# Antibody substitutions against wheat ribosomal protein bL33c

The target is large ribosomal subunit protein bL33c from Triticum aestivum.

Target sequence: MAKGKDVRIRVILECISCVRKGANEESTGISRYSTQKNRHNTPGQLEFKKFCRYCRKHTTHHEIKK

Starting antibody Fv, numbered sequentially along each chain: VH: QVQLVQSGAEVKKPGSSVKVSCKASGYTFTSHLIEWVRQAPGQGLEWMGIINPGKDDMDYNQRFKGRVTITADESTSTAYMELSSLRSEDTAVYYCARVSRSYGPSLDLWGQGTLVTVSS VL: DIVMTQTPLSLSVTPGQPASISCRSSQSLLDSFGRNFLHWYLQKPGQSPQLLIYEASNRASGVPDRFSGSGSGTDFTLKISRVEAEDVGVYYCMQSFEHPPTFGQGTKLEIK

Computed backbone of the complex, before any changes:
């Protein structure tokens, strides 16, 4: 069959620290980034250090399901 | 009085760099993030980047591809934005703005703007 | 990036009459706590932008009560119940839900 096109899907990365803090923080929000990945070449969930405007520093952001 | 006061207008040639200052007064400089936003003539607003002055931690809009450098000097309560390799399409008013800690992640205080004109 | 679309792009209003400006986002701006990360700014002629409404519906300090915001998810509206001369300028919506923050293209409000 024709070479499968790179199937790039859009995934959302969320700040782990923001998610853990939940609704209890006065200035709560969850830092989010959108990125693409090749589903076949990157089967695991993505994780990156990204700037979080709520933690006001770079924090770990993790790919979310759905 | 709580304010952000920016440096004056600049006229630059293509290929050069510009550094705009943004001095904060009336609040604790390191307590808020500072963002930079620009507005080309007759155009809308474009986000450029953000800095935490207290931690010297920053992030940039990838559209500028390393041409933007944002810094802060705690001793003078001043943030800086430097844009290099200037092109005519970089002609714009450049604003610094403070990220609110009370009104969600909105921008509740803006500098007066700095016109940068890039012409051959 | 989340695309923010404003309608109309220009609006001419008789003083004392209502005005309504729509902002639509390419993705939902609603978080799991029911907050909409959508903010409205007014840029008066010759001035820098100023915050009017934060989180879709909350007026910033000093903003007259004739300004109100509503909507959720992807569709948001800014209303002015009775337009006054000092309301002229360009209105922008901004999302802060997903990095990078992005702005609508603006709605210019003029007096007829």
């Amino acid at each position: 069959m024709a070479k499968g096109k790179d199937v790039r899907i859009r995934v959302i990365l969320e700040c782990i620290s923001c998610v853990r803090k939940g609704a209890n923080e006065e200035s709560t929000g969850i830092s989010r980034y959108s990125t693409q990945k090749n589903r076949h070449n990157t089967p695991g969930q993505l994780e990156f250090k990204k700037f979080c405007r709520y933690c006001r520093k770079h924090t770990t952001h993790h790919e979310i399901k759905k | 009085q709580v304010q952000l006061v920016q440096s004056g207008a600049e006229v630059k040639k293509p290929g050069s760099s510009v550094k705009v200052s943004c001095k904060a007064s009336g609040y604790t400089f390191t307590s808020h993030l500072i963002e930079w936003v620009r507005q080309a003539p007759g155009q809308g607003l474009e986000w450029m980047g953000i800095i935490n002055p207290g931690k010297d931690d920053m992030d940039y809009n990838q559209r500028f591809k390393g041409r933007v450098t944002i810094t802060a000097d705690e001793s003078t309560s001043t943030a800086y934005m430097e844009l290099s390799s200037l092109r005519s399409e970089d002609t714009a008013v450049y604003y610094c703005a403070r990220v609110s800690r009370s009104y969600g992640p909105s921008l509740d205080l803006w500098g007066q703007g700095t016109l940068v004109t890039v012409s051959s | 990036d989340i695309v923010m679309t404003q309608t109309p792009l220009s609006l001419s209003v008789t003083p004392g009459q209502p005005a309504s400006i729509s902002c639509r986002s390419s993705q939902s701006l609603l978080d799991s706590f029911g907050r909409n990360f959508l903010h409205w700014y007014l840029q008066k002629p010759g001035q820098s932008p100023q915050l009017l409404i934060y989180e879709a519906s909350n007026r910033a300090s000093g903003v007259p009560d004739r300004f109100s915001g509503s909507g959720s998810g992807t569709d948001f509206t800014l209303k002015i119940s009775r337009v006054e001369a000092e309301d002229v300028g360009v209105y922008y919506c901004m999302q802060s839900f997903e990095h990078p923050p992005t702005f609508g293209q603006g709605t210019k409000l003029e007096i007829k």

All structures and binding effects here are computed predictions, not measurements.

## Variant 1

VH Leu33 rests against target Phe51, Arg53 and Arg56, and VL Phe33 against target Gly22 and Ala23. VL Glu98 forms a salt bridge with target Arg10 and contacts Arg32, Tyr33 and Ser34. Do VH Leu33→Glu, VL Phe33→Thr and VL Glu98→Ile make a better binder?

Prediction: No, a far worse one is expected. The complex cannot be modelled reliably, so the new contacts are unknown. Losing the salt bridge may contribute, but no substitution can be singled out.

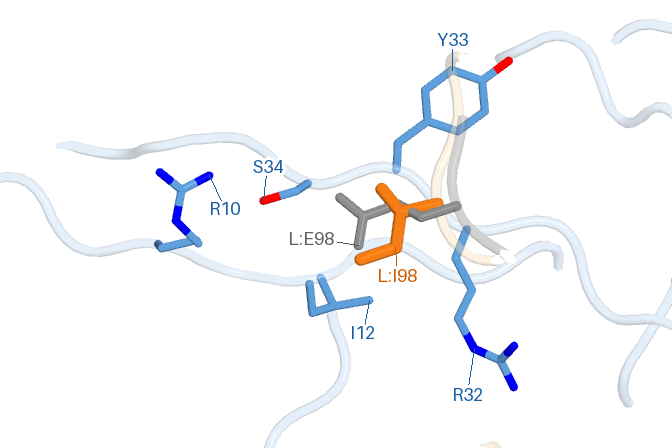
VL Glu98→Ile, old side chain gray and new orange, with target Arg10, Arg32, Tyr33 and Ser34 in blue. Dashes in these pictures mark polar contacts in a single prediction; the text follows the consensus of the predictions, so the two can differ.

## Variant 2

VH Val99 grazes target Arg53, while VH Pro105 lies against target Tyr54, which VL Ser96 only brushes. Would passing over the combination VH Val99→Ser, VH Pro105→Asn and VL Ser96→Asp mean missing a better binder?

Prediction: Yes, predicted binding improves, and this becomes the working design. VH Ser99 grazes target Arg56, and VH Asn105 preserves the packing on target Tyr54. That tyrosine gains hydrogen bonds from the VL Asp96 backbone and, through its own backbone, from VH Arg101. These bonds may outweigh packing lost elsewhere.

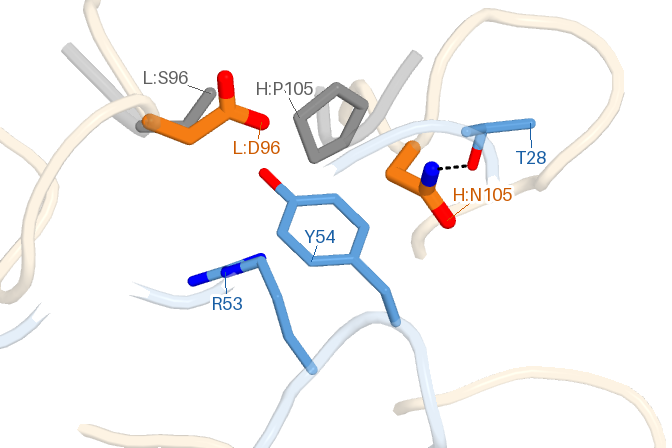
VH Pro105→Asn and VL Ser96→Asp with target Thr28, Arg53 and Tyr54.

## Variant 3

VL Phe37 contacts target Gly29 and Tyr54. VL His99 pairs backbones with target Arg32 and leans on Tyr33. What do VL Phe37→Tyr and VL His99→Phe mean for target engagement?

Prediction: Engagement is probably stronger, and both are carried forward. VL Tyr37 keeps the ring contacts and adds a hydrogen bond to the target Ile30 backbone, while VL Phe99 reproduces the histidine's contacts. Adding a bond without sacrificing packing plausibly helps, though either substitution could be responsible.

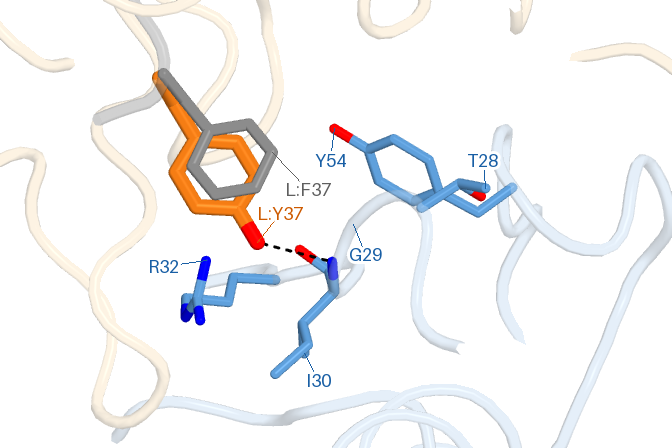
VL Phe37→Tyr with target Gly29, Ile30 and Tyr54.

## Variant 4

VH Leu33 touches target Arg53 and Arg56. VH Arg101 bonds to the target Tyr54 backbone beside the like-charged Arg56, and VL Phe97 holds target Arg32 through packing and a backbone hydrogen bond. How do VH Leu33→Gln, VH Arg101→Leu and VL Phe97→Asp alter the interaction?

Prediction: The modelled interaction is greatly diminished. VH Gln33 adds a bond to the target Arg53 backbone, but VH Leu101, lying against target Thr28 and Arg56, loses the Tyr54 bond. VL Asp97 forms a salt bridge with target Arg32, perhaps a poor exchange for an aromatic face against arginine.

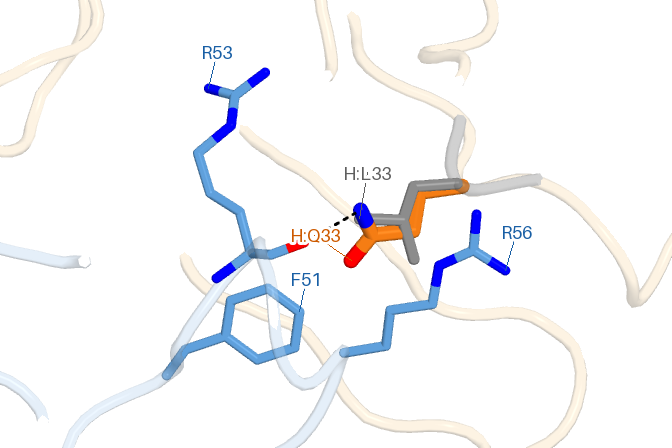
VH Leu33→Gln with target Phe51, Arg53 and Arg56.

## Variant 5

VL Phe33, in CDR-L1, covers target Gly22, Ala23 and Ile30. Does VL Phe33→Lys make a better binder?

Prediction: No, computed binding is about the same, so phenylalanine stays. Lysine trades the packing for a hydrogen bond to the target Gly22 backbone, suggesting that this patch does not require a ring.

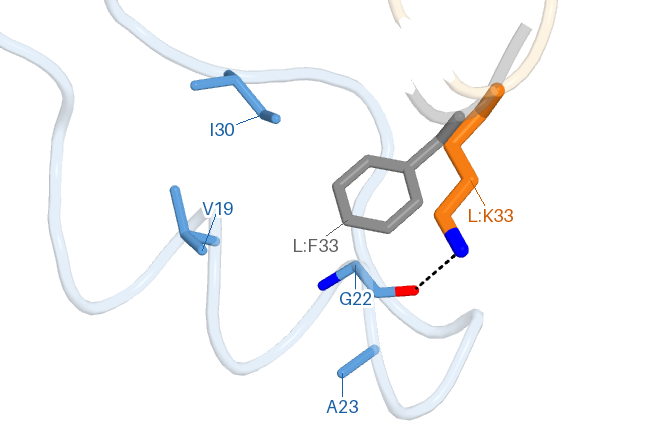
VL Phe33→Lys with target Gly22, Ala23 and Ile30.

## Variant 6

VH Asn52 touches target Arg56 and bonds to its backbone, while VL Phe97 lies against target Arg32. Would skipping VH Asn52→Asp with VL Phe97→Tyr mean missing a better binder?

Prediction: No, predicted binding is similar, and neither is kept. VH Asp52 forms a salt bridge with target Arg56, and VL Tyr97 keeps its packing while adding a hydrogen bond to target Arg32. VH Asp57, however, loses some contacts with target Lys57 and His58, which may cancel the gains.

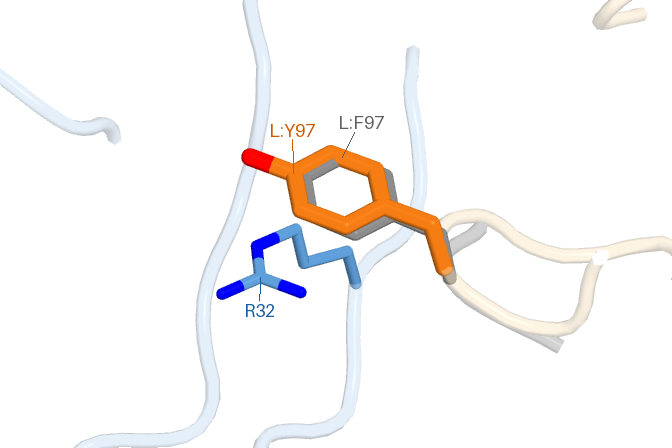
VL Phe97→Tyr with target Arg32.

## Variant 7

In CDR-L3, VL Phe97 rests on target Arg32, and VL Pro101 scarcely reaches target Arg53. What happens to engagement with VL Phe97→Asp and VL Pro101→Trp?

Prediction: It is probably much weaker. VL Asp97 again pairs with target Arg32, and VL Trp101 meets target Arg53, which loses its contact with VH Ile50. Both variants containing VL Asp97 fare badly, pointing to the missing ring, although neither isolates it.

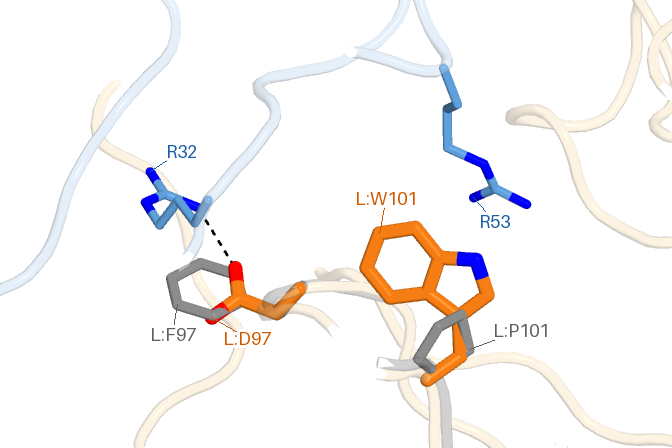
VL Phe97→Asp and VL Pro101→Trp with target Arg32 and Arg53.

## Variant 8

VL Tyr37 contacts target Gly29 and Tyr54 and bonds to the Ile30 backbone. How does VL Tyr37→Lys alter the interaction?

Prediction: Modelled binding is essentially unaltered, and tyrosine stays. Lysine still lies against target Tyr54 and bonds to the Thr28 backbone instead. Its long chain and polar tip apparently do much the same job.

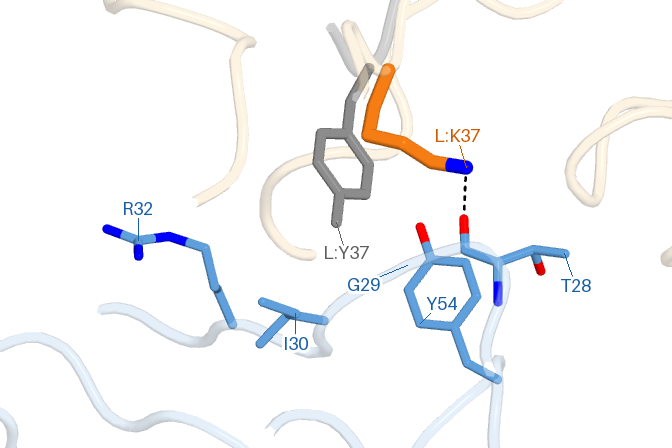
VL Tyr37→Lys with target Thr28, Gly29, Ile30 and Tyr54.

## Variant 9

VL Arg35 bonds to the backbone of target Ser27 and Thr28 and lies along Thr28 and Gly29. Does VL Arg35→Asn make a better binder?

Prediction: No, a worse one is expected. Asparagine makes no lasting target contact. It is probably too short to reach the loop backbone, whose carbonyls suit arginine's hydrogen-bond donors.

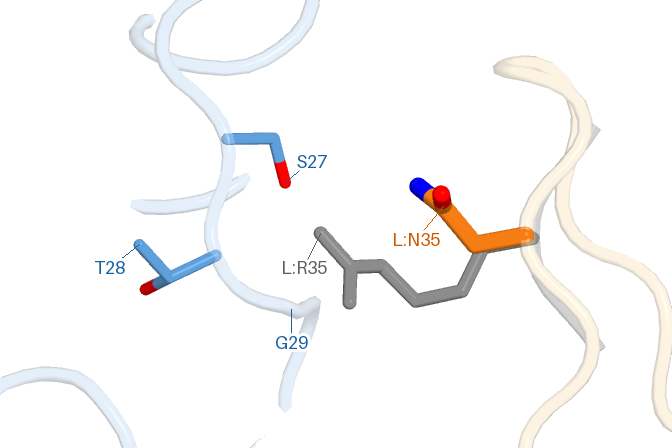
VL Arg35→Asn with target Ser27, Thr28 and Gly29.

## Variant 10

VH Asn52, in CDR-H2, bonds to the backbone of target Arg56. Would dropping VH Asn52→Glu from the panel mean missing a better binder?

Prediction: No, it is expected to bind about the same, and asparagine stays. Glutamate touches target Phe51 and Arg56 without forming a salt bridge. The added packing may just offset the lost bond.

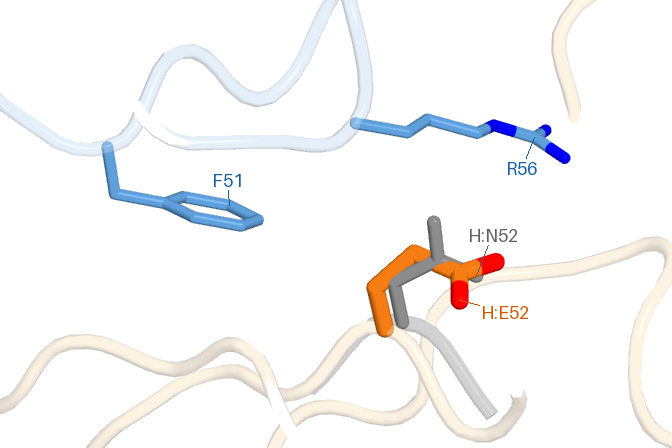
VH Asn52→Glu with target Phe51 and Arg56.

## Variant 11

VH Arg101 bonds to the target Tyr54 backbone close to Arg56, and VL Phe99 contacts target Arg32 and Tyr33. What follows for engagement from VH Arg101→Glu and VL Phe99→Tyr?

Prediction: Probably no change, and neither is adopted. VH Glu101 touches target Thr28, removing the like-charge pairing but also the Tyr54 bond. VL Tyr99 adds packing and hydrogen bonds with target Arg53. Gains and losses may balance.

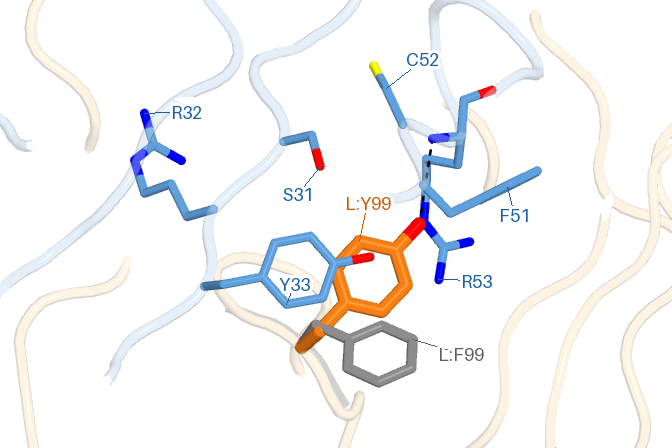
VL Phe99→Tyr with target Arg32, Tyr33 and Arg53.

## Variant 12

VH Ser99 only brushes target Arg53, whereas VL Arg35 holds the target stretch from Ser27 to Gly29. How do VH Ser99→Asp and VL Arg35→His alter the interaction?

Prediction: The computed interaction is diminished. VH Asp99 gains a salt bridge with target Arg56, but VL His35 hardly reaches target Ser27, and VH Arg101 loses its bond to target Tyr54. Given variant 9, shortening VL Arg35 is a likely contributor.

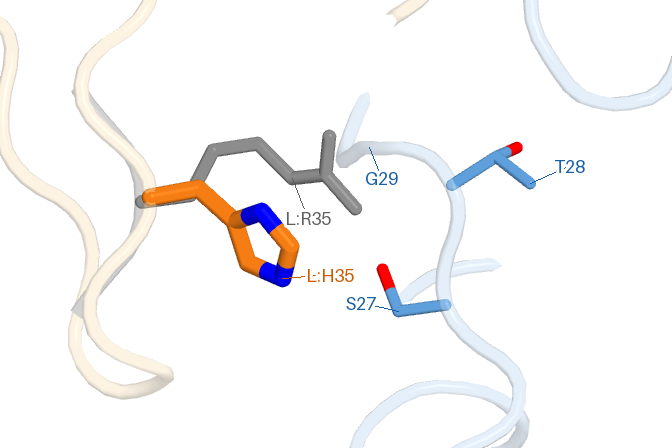
VL Arg35→His with target Ser27, Thr28 and Gly29.

## Variant 13

VH Ile50 sits against target Phe51 and Arg53, VH Asp59 bonds to target Tyr33 and touches Phe51, and VL Phe33 covers target Gly22, Ala23 and Ile30. Do VH Ile50→Glu, VH Asp59→Ile and VL Phe33→Thr make a better binder?

Prediction: No, predicted binding is far worse, despite a salt bridge between VH Glu50 and target Arg53. VH Ile59 touches target Tyr33 but cannot hydrogen-bond to it, and VL Thr33 reaches only target Gly22. The lost bond, reduced packing and a charge beside target Phe51 could each contribute.

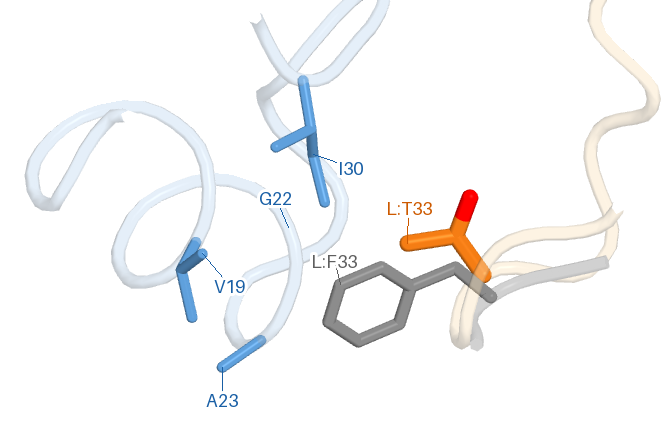
VL Phe33→Thr with target Gly22, Ala23 and Ile30.

## Variant 14

VH Leu33, in CDR-H1, lies against target Arg53 and Arg56. Would leaving out VH Leu33→Asp mean missing a better binder?

Prediction: Yes, though the predicted gain is slight, and it joins the working design. Aspartate stays against target Arg56 and forms a salt bridge with it. That arginine also gains hydrogen bonds with VH Thr30 and VH Asn52 and no longer crowds VH Arg101, so better charge matching probably helps. Glutamate and glutamine here came with other substitutions, so their poor outcomes do not rule out a polar residue.

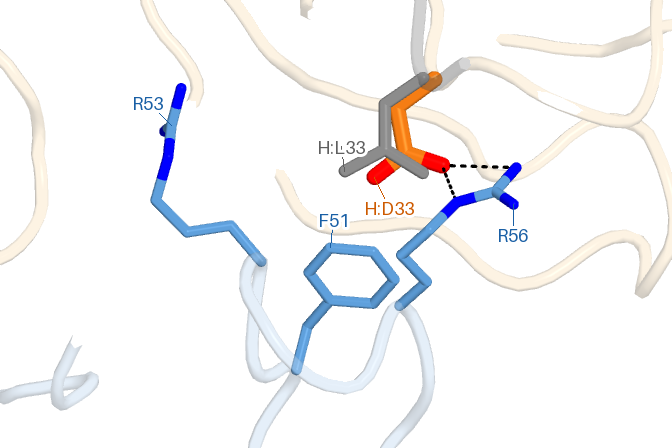
VH Leu33→Asp with target Phe51, Arg53 and Arg56.

## Variant 15

VH Asp57 touches target Phe51, Lys57 and His58, hydrogen-bonding to the last. VL Phe33 covers target Gly22, Ala23 and Ile30, and VL Tyr37 contacts target Gly29, Ile30 and Tyr54. What do VH Asp57→Ser, VL Phe33→Lys and VL Tyr37→Lys mean for engagement?

Prediction: It is probably weaker, and the working design stands. VH Ser57 retains only the contact with target Phe51 and a bond to His58. VL Lys33 bonds to the target backbone at Cys18, Val19 and Lys21, and VL Lys37 at Thr28. Each lysine is tolerated alone, so the serine, or the two nearby positive charges together, may be responsible.

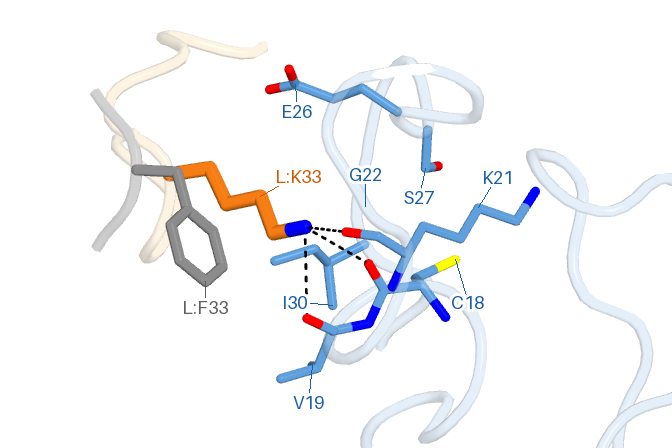
VL Phe33→Lys with target Cys18, Val19, Lys21 and Gly22.

## The final design and what the target favors

Variant 14 is the best overall and is predicted to bind far better than the start, with a confidently modelled interface. It carries Leu33→Asp, Val99→Ser and Pro105→Asn in VH, and Phe37→Tyr, Ser96→Asp and His99→Phe in VL.

Final sequence: VH: QVQLVQSGAEVKKPGSSVKVSCKASGYTFTSHDIEWVRQAPGQGLEWMGIINPGKDDMDYNQRFKGRVTITADESTSTAYMELSSLRSEDTAVYYCARSSRSYGNSLDLWGQGTLVTVSS VL: DIVMTQTPLSLSVTPGQPASISCRSSQSLLDSFGRNYLHWYLQKPGQSPQLLIYEASNRASGVPDRFSGSGSGTDFTLKISRVEAEDVGVYYCMQDFEFPPTFGQGTKLEIK

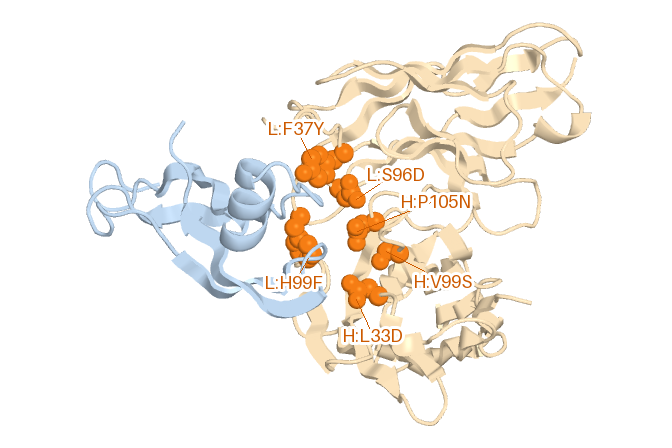
The final complex, with the target pale blue, the binder pale orange and side chains that differ from the start as orange spheres.

The predictions favor acidic partners for three target arginines: VH Asp33 for Arg56, VH Glu35 and VL Asp96 for Arg53, and VL Glu98 for Arg10. Target Arg32 instead appears to prefer phenylalanine or tyrosine at VL 97, with another ring at VL 99 against target Tyr33.

Along the target's Ser27 to Ile30 stretch, they favor long hydrogen-bond donors: arginine at VL 35, and tyrosine or lysine at VL 37. VH Arg101 and VH Asn105 hold target Tyr54, while nonpolar VH Ile50 and hydrogen-bonding VH Asp57 and VH Asp59 surround target Phe51.

The predictions argue against shortening VL Arg35. Less certainly, since the evidence comes from combined substitutions, they also disfavor disturbing the group around target Phe51 or trading the VL 97 ring for a salt bridge.